# Design review: a nanobody against a Pyronema omphalodes Ecp2-domain protein

The target was the Ecp2 effector protein domain-containing protein from Pyronema omphalodes: MQFTTLLSVLAMTAMAAASPVSPVPISDHPLLEKRASIGCSMKDLWAAPSGSMDGVIKNLINNNPNGQICTWNINARRDNTHGWVTAECDVNDGQHPAVWYHTWGTAHVCRSRKEIGEMARQIYNSCKQGDIVQGWIQDESRGETWVEIGRTPNGCKASS

The starting binder was a 118-residue nanobody (VHH): QVQLVETGGGLVQPGGSLKLSCAASGSTISDYNTGWYRQAPGKQRELVATMYSPGFTYSEDSVKGRFTISRDNAKNTVYLQMNSLKPEDTAVYYCNAGRYHVPELNYWGQGTQVTVSS

Structure prediction before any mutation:
Amino acid sequence: MQFTTLLSVLAMTAMAAASPVSPVPISDHPLLEKRASIGCSMKDLWAAPSGSMDGVIKNLINNNPNGQICTWNINARRDNTHGWVTAECDVNDGQHPAVWYHTWGTAHVCRSRKEIGEMARQIYNSCKQGDIVQGWIQDESRGETWVEIGRTPNGCKASS
Amino acid sequence: QVQLVETGGGLVQPGGSLKLSCAASGSTISDYNTGWYRQAPGKQRELVATMYSPGFTYSEDSVKGRFTISRDNAKNTVYLQMNSLKPEDTAVYYCNAGRYHVPELNYWGQGTQVTVSS
């Protein structure tokens, strides 16, 4: 066979010893462009149980995936103000894990349930800390819009 | 429980600048949406600028480009940088903190007077 069996293994091990600097899982990033901004909350006041949130997100992605989630500034009288709509909220969970779609201004802005769910999944993957998760992702392709995940302890609400 | 204290108001000439501060206590301000509102004599209170809980900011058209909202989490403080001030900016400025999907959680400061003298 040869003297080099151990040396060959060492060379291959040396290649493997250059452990890749694995990026954060970015499988969800292609849906939101490479420049999307994600922020995580480090406080648990509005943080959802991560197990319940996973279920909410899966439901957005898999159930009626082409259904439209639209938000606009429904509280504005005549000035630019913030608006939001609940994309999904688990009314049967006492923590009410939820996903919201936000916009600023008067624009009528829509995304599919699947698109919102995939943005929420990116937040989840980046911001999960053990049993809780909360955060947001900016939807830069749609002006000043963003997706938020967390909980709403006083119950689910349809919109702002 | 959450208390907000505005400082930094005063008298300034047109074209001048002021920086307002809203110091929060009793909670972590970054968990809240914050906004600056103003009320001129005889008028309704109006939104000036908002910083959303995730860190996004927005300013009304009448102040966009002149006013900038910012946040310093280490100091638990939200700011309003006001440049190119005009007489029509004269008002009492109020800090607000709340959660937009929990509307009953809504706190106001006592306000700080800004006067832009012609």

Residues are numbered sequentially along each chain, without an antibody numbering scheme. All structures and outcomes described here were computed, and none was measured in an experiment.

The site spanned strands and loops rich in tryptophan. The binder's CDR2 lay against target His82, Trp104, Trp136 and Trp146, while CDR3 reached Trp46, Trp84, Trp100, His102 and Glu148. CDR1 met the target loop running from Lys43 to Trp46. Each round mutated the baseline, meaning the best design up to that point.

## The aromatic face under CDR2 and CDR3

Round 1 combined I29V and Y100F, which left the nanobody a much stronger binder in the prediction. In CDR3, Tyr100 had packed against target His82, Trp84 and His102, with a hydrogen bond to Glu148 and a backbone hydrogen bond to Trp84. As the pose shifted, Phe100 lost those bonds but extended its packing to target Trp100 and Glu148. The binder's His101 moved from target Trp84 to Trp46 and Thr152. CDR1 position 29 had no steady contact before or after. A plain ring may have suited this aromatic pocket better, though the round could not separate the mutations. Both were carried forward.

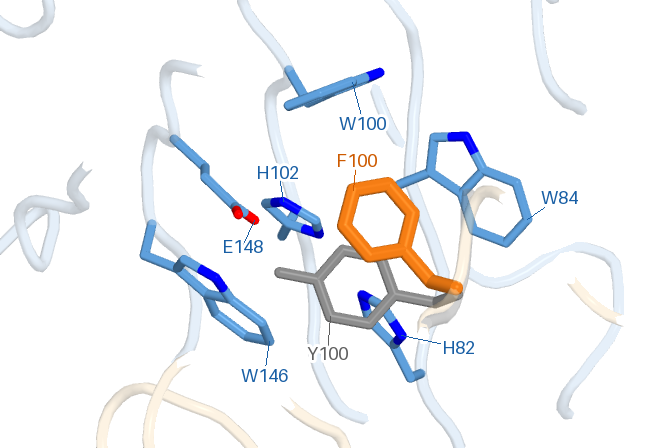
Y100F among target His82, Trp84, Trp100, His102, Trp146 and Glu148, with the old side chain gray, the new one orange and target residues blue. Here and below, any dashes link polar atoms that lie close in one sampled model; the text follows the consensus of the predictions, so the two can differ.

Round 2 paired T57I with L105T, making the nanobody a far poorer predicted binder than the baseline. Thr57 in CDR2 had grazed target Trp104, whereas Ile57 made no steady contact, and the binder's Tyr52 shifted from target Trp104 to Trp136. In CDR3, Thr105 still rested on target Trp46, but offered less nonpolar surface than leucine. Either mutation could have been responsible, and neither was kept.

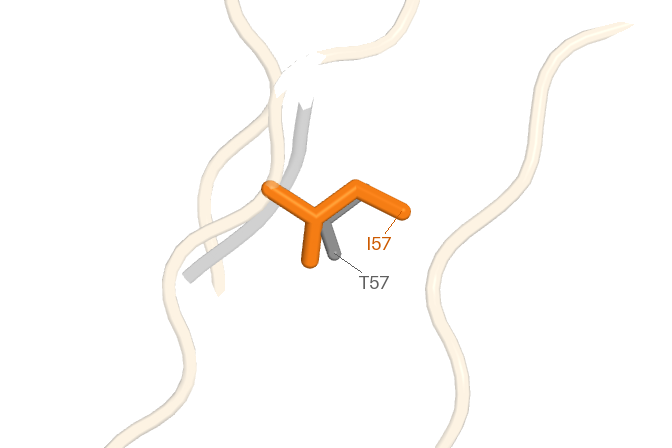
T57I, with the old binder laid onto the new pose and no target residue near enough to draw.

Round 3 introduced F56V and R99W, and the modelled interaction suffered badly. Phe56 in CDR2 had packed against target Trp104, Gln138, Glu144 and Trp146. Arg99 in CDR3 had lain on target Trp46 and formed a salt bridge with Glu148. The variant could not be placed with confidence, so its contacts were unknown. Losing a broad ring, a positive charge or both was a plausible cause, and the baseline stood.

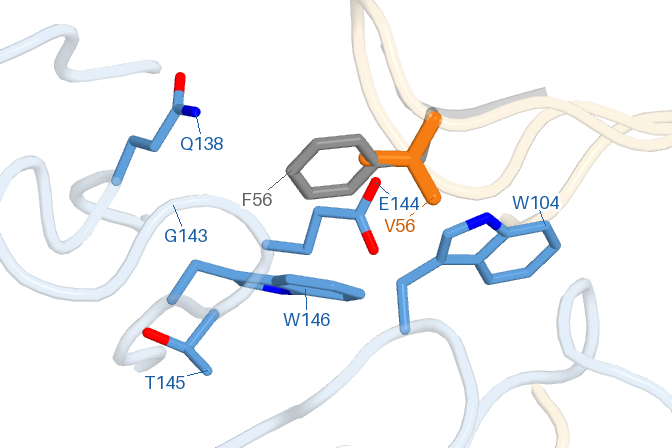
F56V, laid onto the earlier pose, near target Trp104, Gln138, Glu144 and Trp146.

## Around the target's Lys43–Trp46 loop

In round 4, the D31Y variant was predicted to perform worse than the baseline. Asp31 in CDR1 had been hydrogen-bonded to target Ser41 and Gln134. Tyr31 instead bonded to the backbone of Lys43 and packed against Lys43 and Asp44, while the pose shifted and the binder's Val102 reached target Pro153. The new packing apparently did not replace what a short polar side chain had provided, and Asp31 stayed.

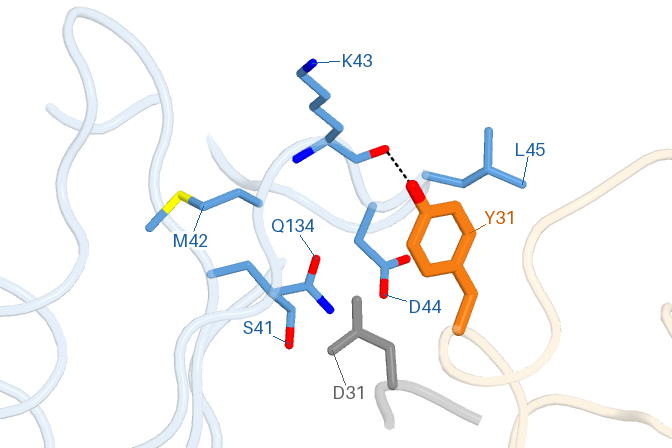
D31Y beside target Ser41, Lys43, Asp44, Leu45 and Gln134.

Round 5 tested V102F, which greatly hindered predicted binding. Val102 in CDR3 had packed against target Trp46. Phe102 kept that contact and added Pro153, so the contacts alone did not explain the loss. The pose moved, possibly to accommodate the larger ring, and the mutation was dropped.

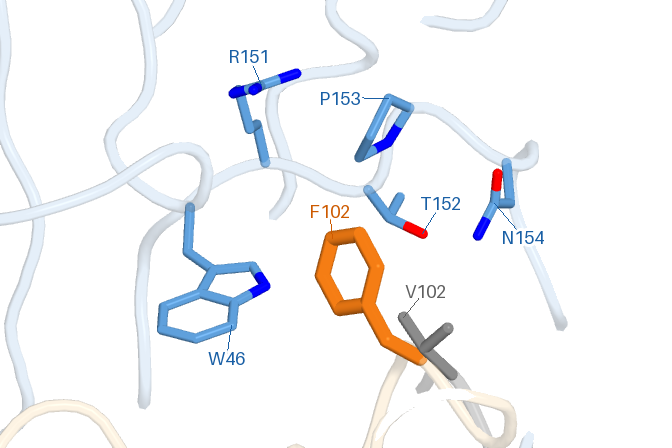
V102F near target Trp46, Thr152, Pro153 and Asn154.

## CDR2 beside target Trp104 and Trp136

Round 6 tried T57I alone, leaving a weaker predicted binder. Position 57 again lost its light touch on target Trp104, and the binder's Tyr52 again came off that ring. New hydrogen bonds, from Tyr52 to target Glu148 and from His101 to the backbone of target Arg151, evidently did not compensate. Threonine may have helped to seat CDR2, and it was retained. The steeper fall in round 2 suggested that L105T had carried a cost of its own.

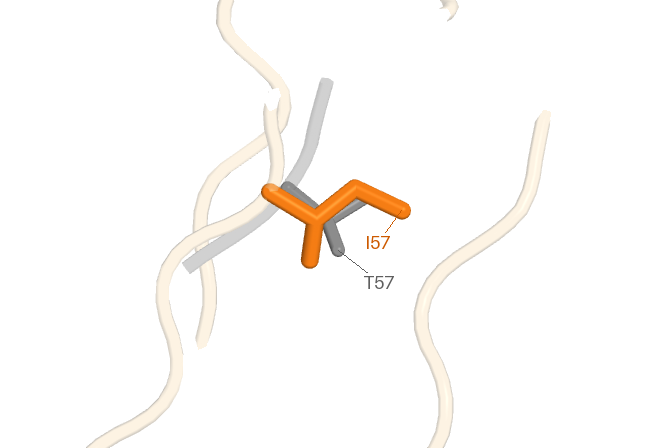
T57I, shown with the old binder laid onto the new pose, where no target residue lies close enough to appear.

Relative to the baseline, S53L in round 7 made the nanobody a poorer binder in the model. Ser53 had only brushed target Trp136 and Trp146, and Leu53 only brushed Trp136 and Glu148. The pose shifted, bringing the binder's Tyr58 against target Thr81. Leucine seemed to add bulk without finding a surface to pack against, so serine remained.

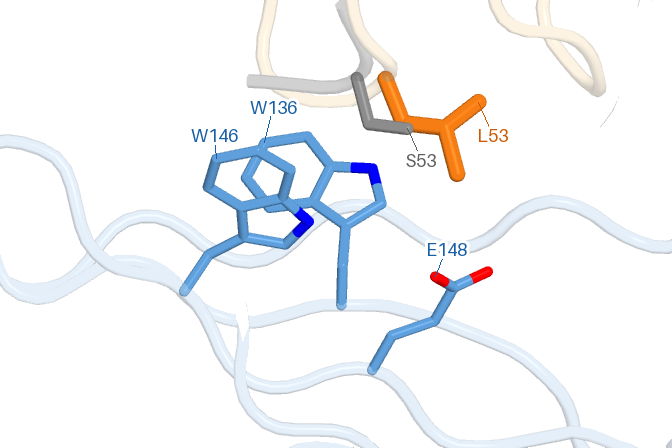
S53L near target Trp136, Trp146 and Glu148.

## CDR1 and the contacts across the other loops

Round 8 combined D31H and P54A, and the predicted interaction suffered severely. Asp31 had supplied the hydrogen bonds to target Ser41 and Gln134, while Pro54 in CDR2 had packed against target Trp136 and Trp146. No reliable pose emerged. Histidine removed a negative charge, and alanine removed a rigid ring well suited to lying on tryptophan, but their effects could not be separated. Both were discarded.

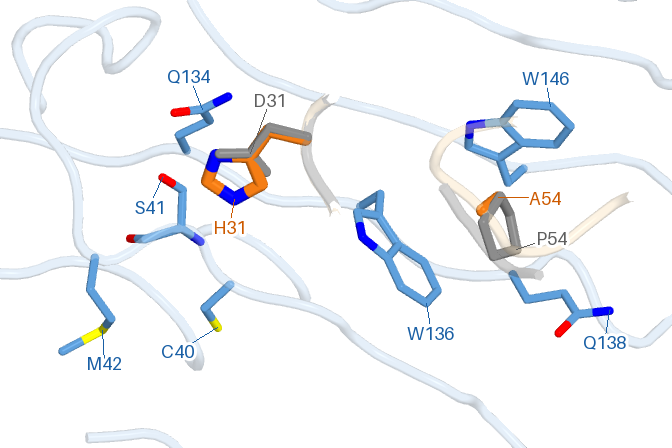
P54A and D31H, laid onto the earlier pose, with target Ser41, Gln134, Trp136 and Trp146.

In round 9, the variant carrying G26P and R99Y was predicted to perform far worse than the baseline. Gly26 in CDR1 had made no steady contact, though proline could have strained the loop. Tyr99 could not reproduce the arginine's salt bridge to target Glu148, even if its ring might have lain on Trp46. The pose was too uncertain to test either explanation, and the baseline was unchanged.

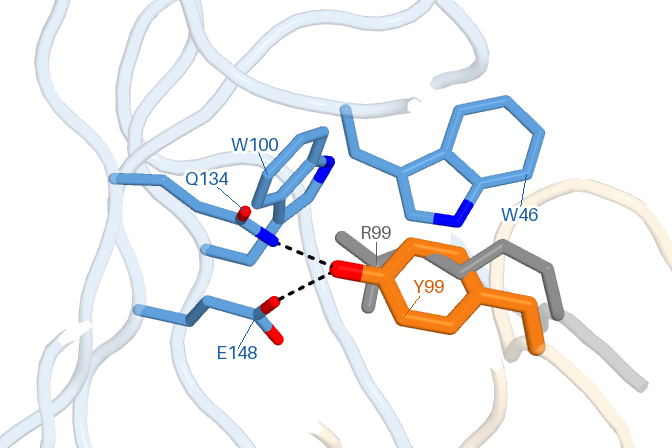
R99Y near target Trp46, Trp100, Gln134 and Glu148.

Round 10 tested N33D, which helped predicted binding. Asn33 in CDR1 had only skimmed target His82, and Asp33 made no steady contact, so no direct interaction explained the gain. The effect may have come through a shift in pose, after which the binder's Asp31 lay against target Leu45 and Trp46. N33D joined the baseline.

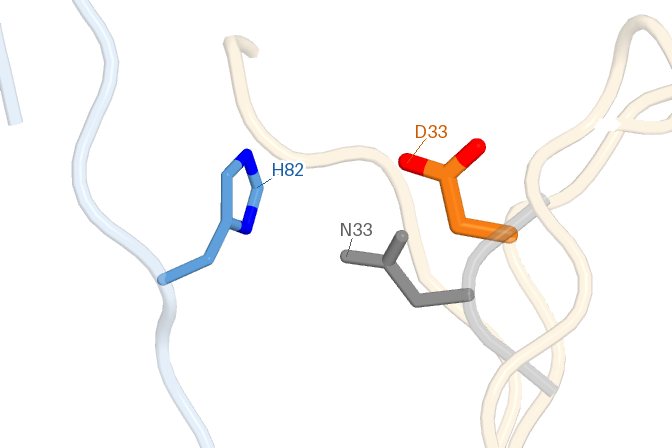
N33D beside target His82.

Round 11 paired D31E with Y58F and left the nanobody a weaker binder by prediction. Despite sitting near the like charge of target Asp44, Asp31 had hydrogen-bonded to the backbone of Leu45. Glu31 escaped the repulsion but lost that bond, keeping the packing on Leu45 and the backbone bond to Trp46. In CDR2, Phe58 preserved tyrosine's contact with target Trp104 and added Glu144. Aspartate's shorter reach may have mattered, although the missing tyrosine hydroxyl could also have contributed. Neither mutation was kept.

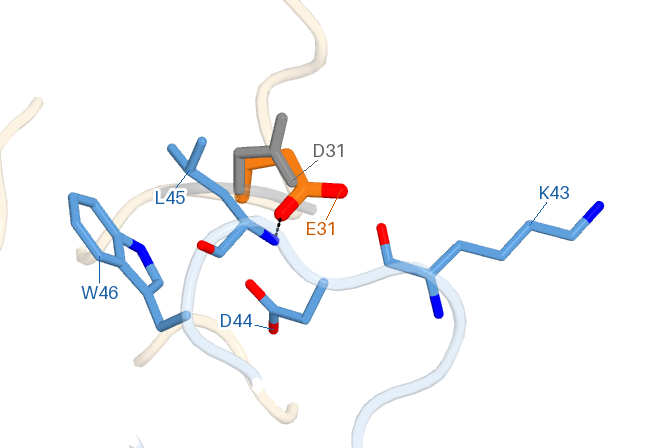
D31E along target Lys43, Asp44, Leu45 and Trp46.

## The target's Trp84 pocket and its surroundings

Round 12 introduced Y58R and F100L, making the nanobody a much poorer predicted binder than the baseline. Arg58 stayed on target Trp104 and formed a salt bridge with Glu144, but approached the like charge of Arg77. Leu100 retained only target His82 from phenylalanine's contacts, giving up Trp84, Trp100, His102 and Glu148. In the shifted pose, the binder's His101 left target Trp46 for Trp84 and Glu148, while Asp31 stopped packing on target Leu45 and Pro54 on target Glu148. The underfilled pocket was a likely cause, though not an isolated one, and the baseline held.

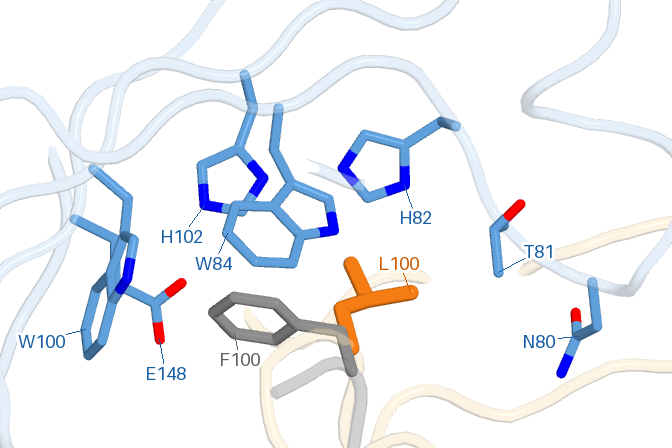
F100L among target His82, Trp84, Trp100, His102 and Glu148.

With D31F and F100M in round 13, the computed interaction suffered heavily. Phe31 could not offer aspartate's side-chain hydrogen bond to the backbone of target Leu45, and Met100 put a flexible chain where a flat ring had met the target's aromatic pocket. Without a dependable pose, either remained a possible cause. Both were dropped.

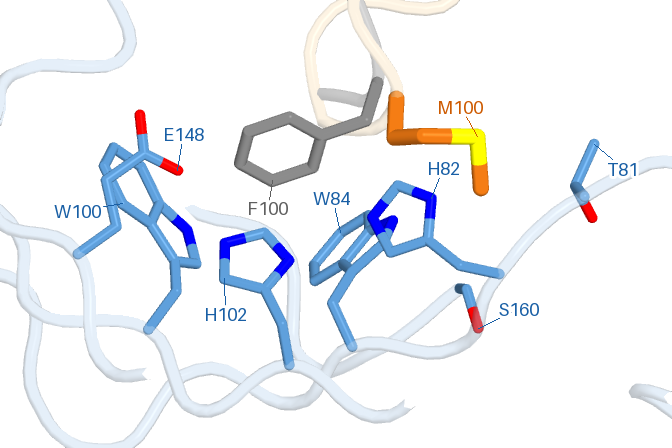
F100M with target His82, Trp84, Trp100, His102 and Glu148.

In round 14, the F100Y variant was predicted to perform far worse than the baseline. Tyr100 still packed against target Trp84, Trp100, His102 and Glu148, and hydrogen-bonded to Glu148, but it lost His82. The pose shifted, taking the binder's Pro54 off target Glu148 and bringing its Tyr32 onto target Leu45. This reversal isolated the hydroxyl, which apparently cost more in fit than its hydrogen bond returned. It also suggested that Y100F had driven the gain in round 1. Phe100 stayed.

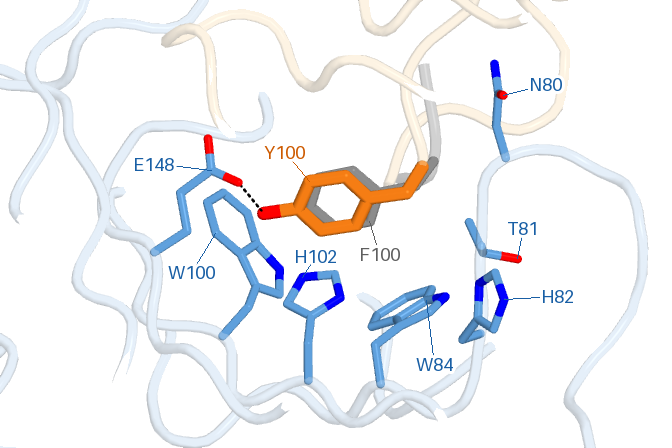
F100Y amid target His82, Trp84, Trp100, His102 and Glu148.

Round 15 combined F56Y and R99F, which sharply hindered predicted binding. Phe56 had packed against target Trp136, Gln138 and Trp146, and Arg99 had still engaged target Trp46 and Glu148. The variant's position could not be resolved with confidence. Every aromatic replacement of Arg99 had ended this way, which pointed to the lost salt bridge, but each had come with another mutation. Neither change was kept.

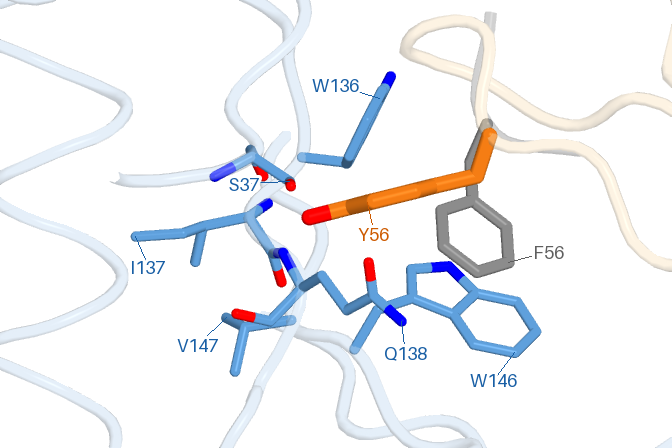
F56Y, laid onto the earlier pose, near target Trp136, Gln138 and Trp146.

## What the predictions favored at this site

The best design carried I29V, N33D and Y100F. It was predicted to bind far better than the start, with a confidently modelled interface: QVQLVETGGGLVQPGGSLKLSCAASGSTVSDYDTGWYRQAPGKQRELVATMYSPGFTYSEDSVKGRFTISRDNAKNTVYLQMNSLKPEDTAVYYCNAGRFHVPELNYWGQGTQVTVSS

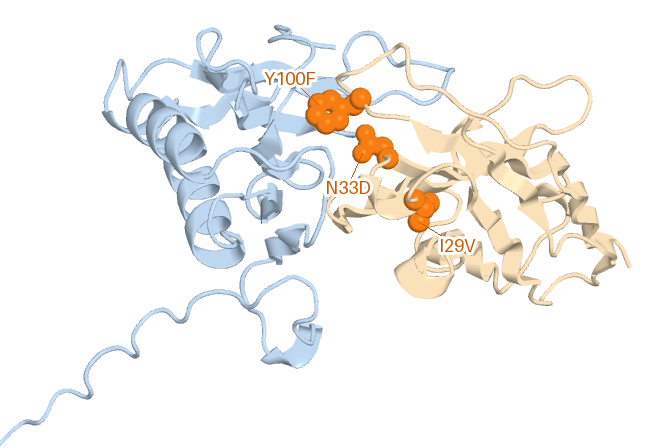
The whole final complex, with the target pale blue, the binder pale orange and the side chains that differ from the start as orange spheres.

The predictions most clearly favored phenylalanine at binder position 100, among target His82, Trp84, Trp100 and His102. Tyrosine was much worse there, and variants carrying leucine or methionine also fared badly. The modelled interface relied on Arg99 lying on target Trp46 and pairing with Glu148, with compact Val102 and nonpolar Leu105 also covering Trp46. The binder's His101 and Glu104 added hydrogen bonds to target Thr152 and Asn154.

In CDR2, the rings of Tyr52, Pro54, Phe56 and Tyr58 covered target Trp104, Trp136 and Trp146, although none was tested alone. Small polar residues were favored at positions 53 and 57, and Ser53 ended up hydrogen-bonded to target Asp44. In CDR1, the predictions favored aspartate at position 31, against the target's Leu45 backbone, and at position 33, for reasons the contacts did not reveal.

The changes they argued against were added bulk at binder positions 31, 53 and 102, isoleucine at 57, a hydroxyl on the ring at 100 and, more tentatively, an aromatic residue in place of Arg99. Extra contacts often accompanied weaker predicted binding, so the fit of the whole pose appeared to matter more than any one new bond.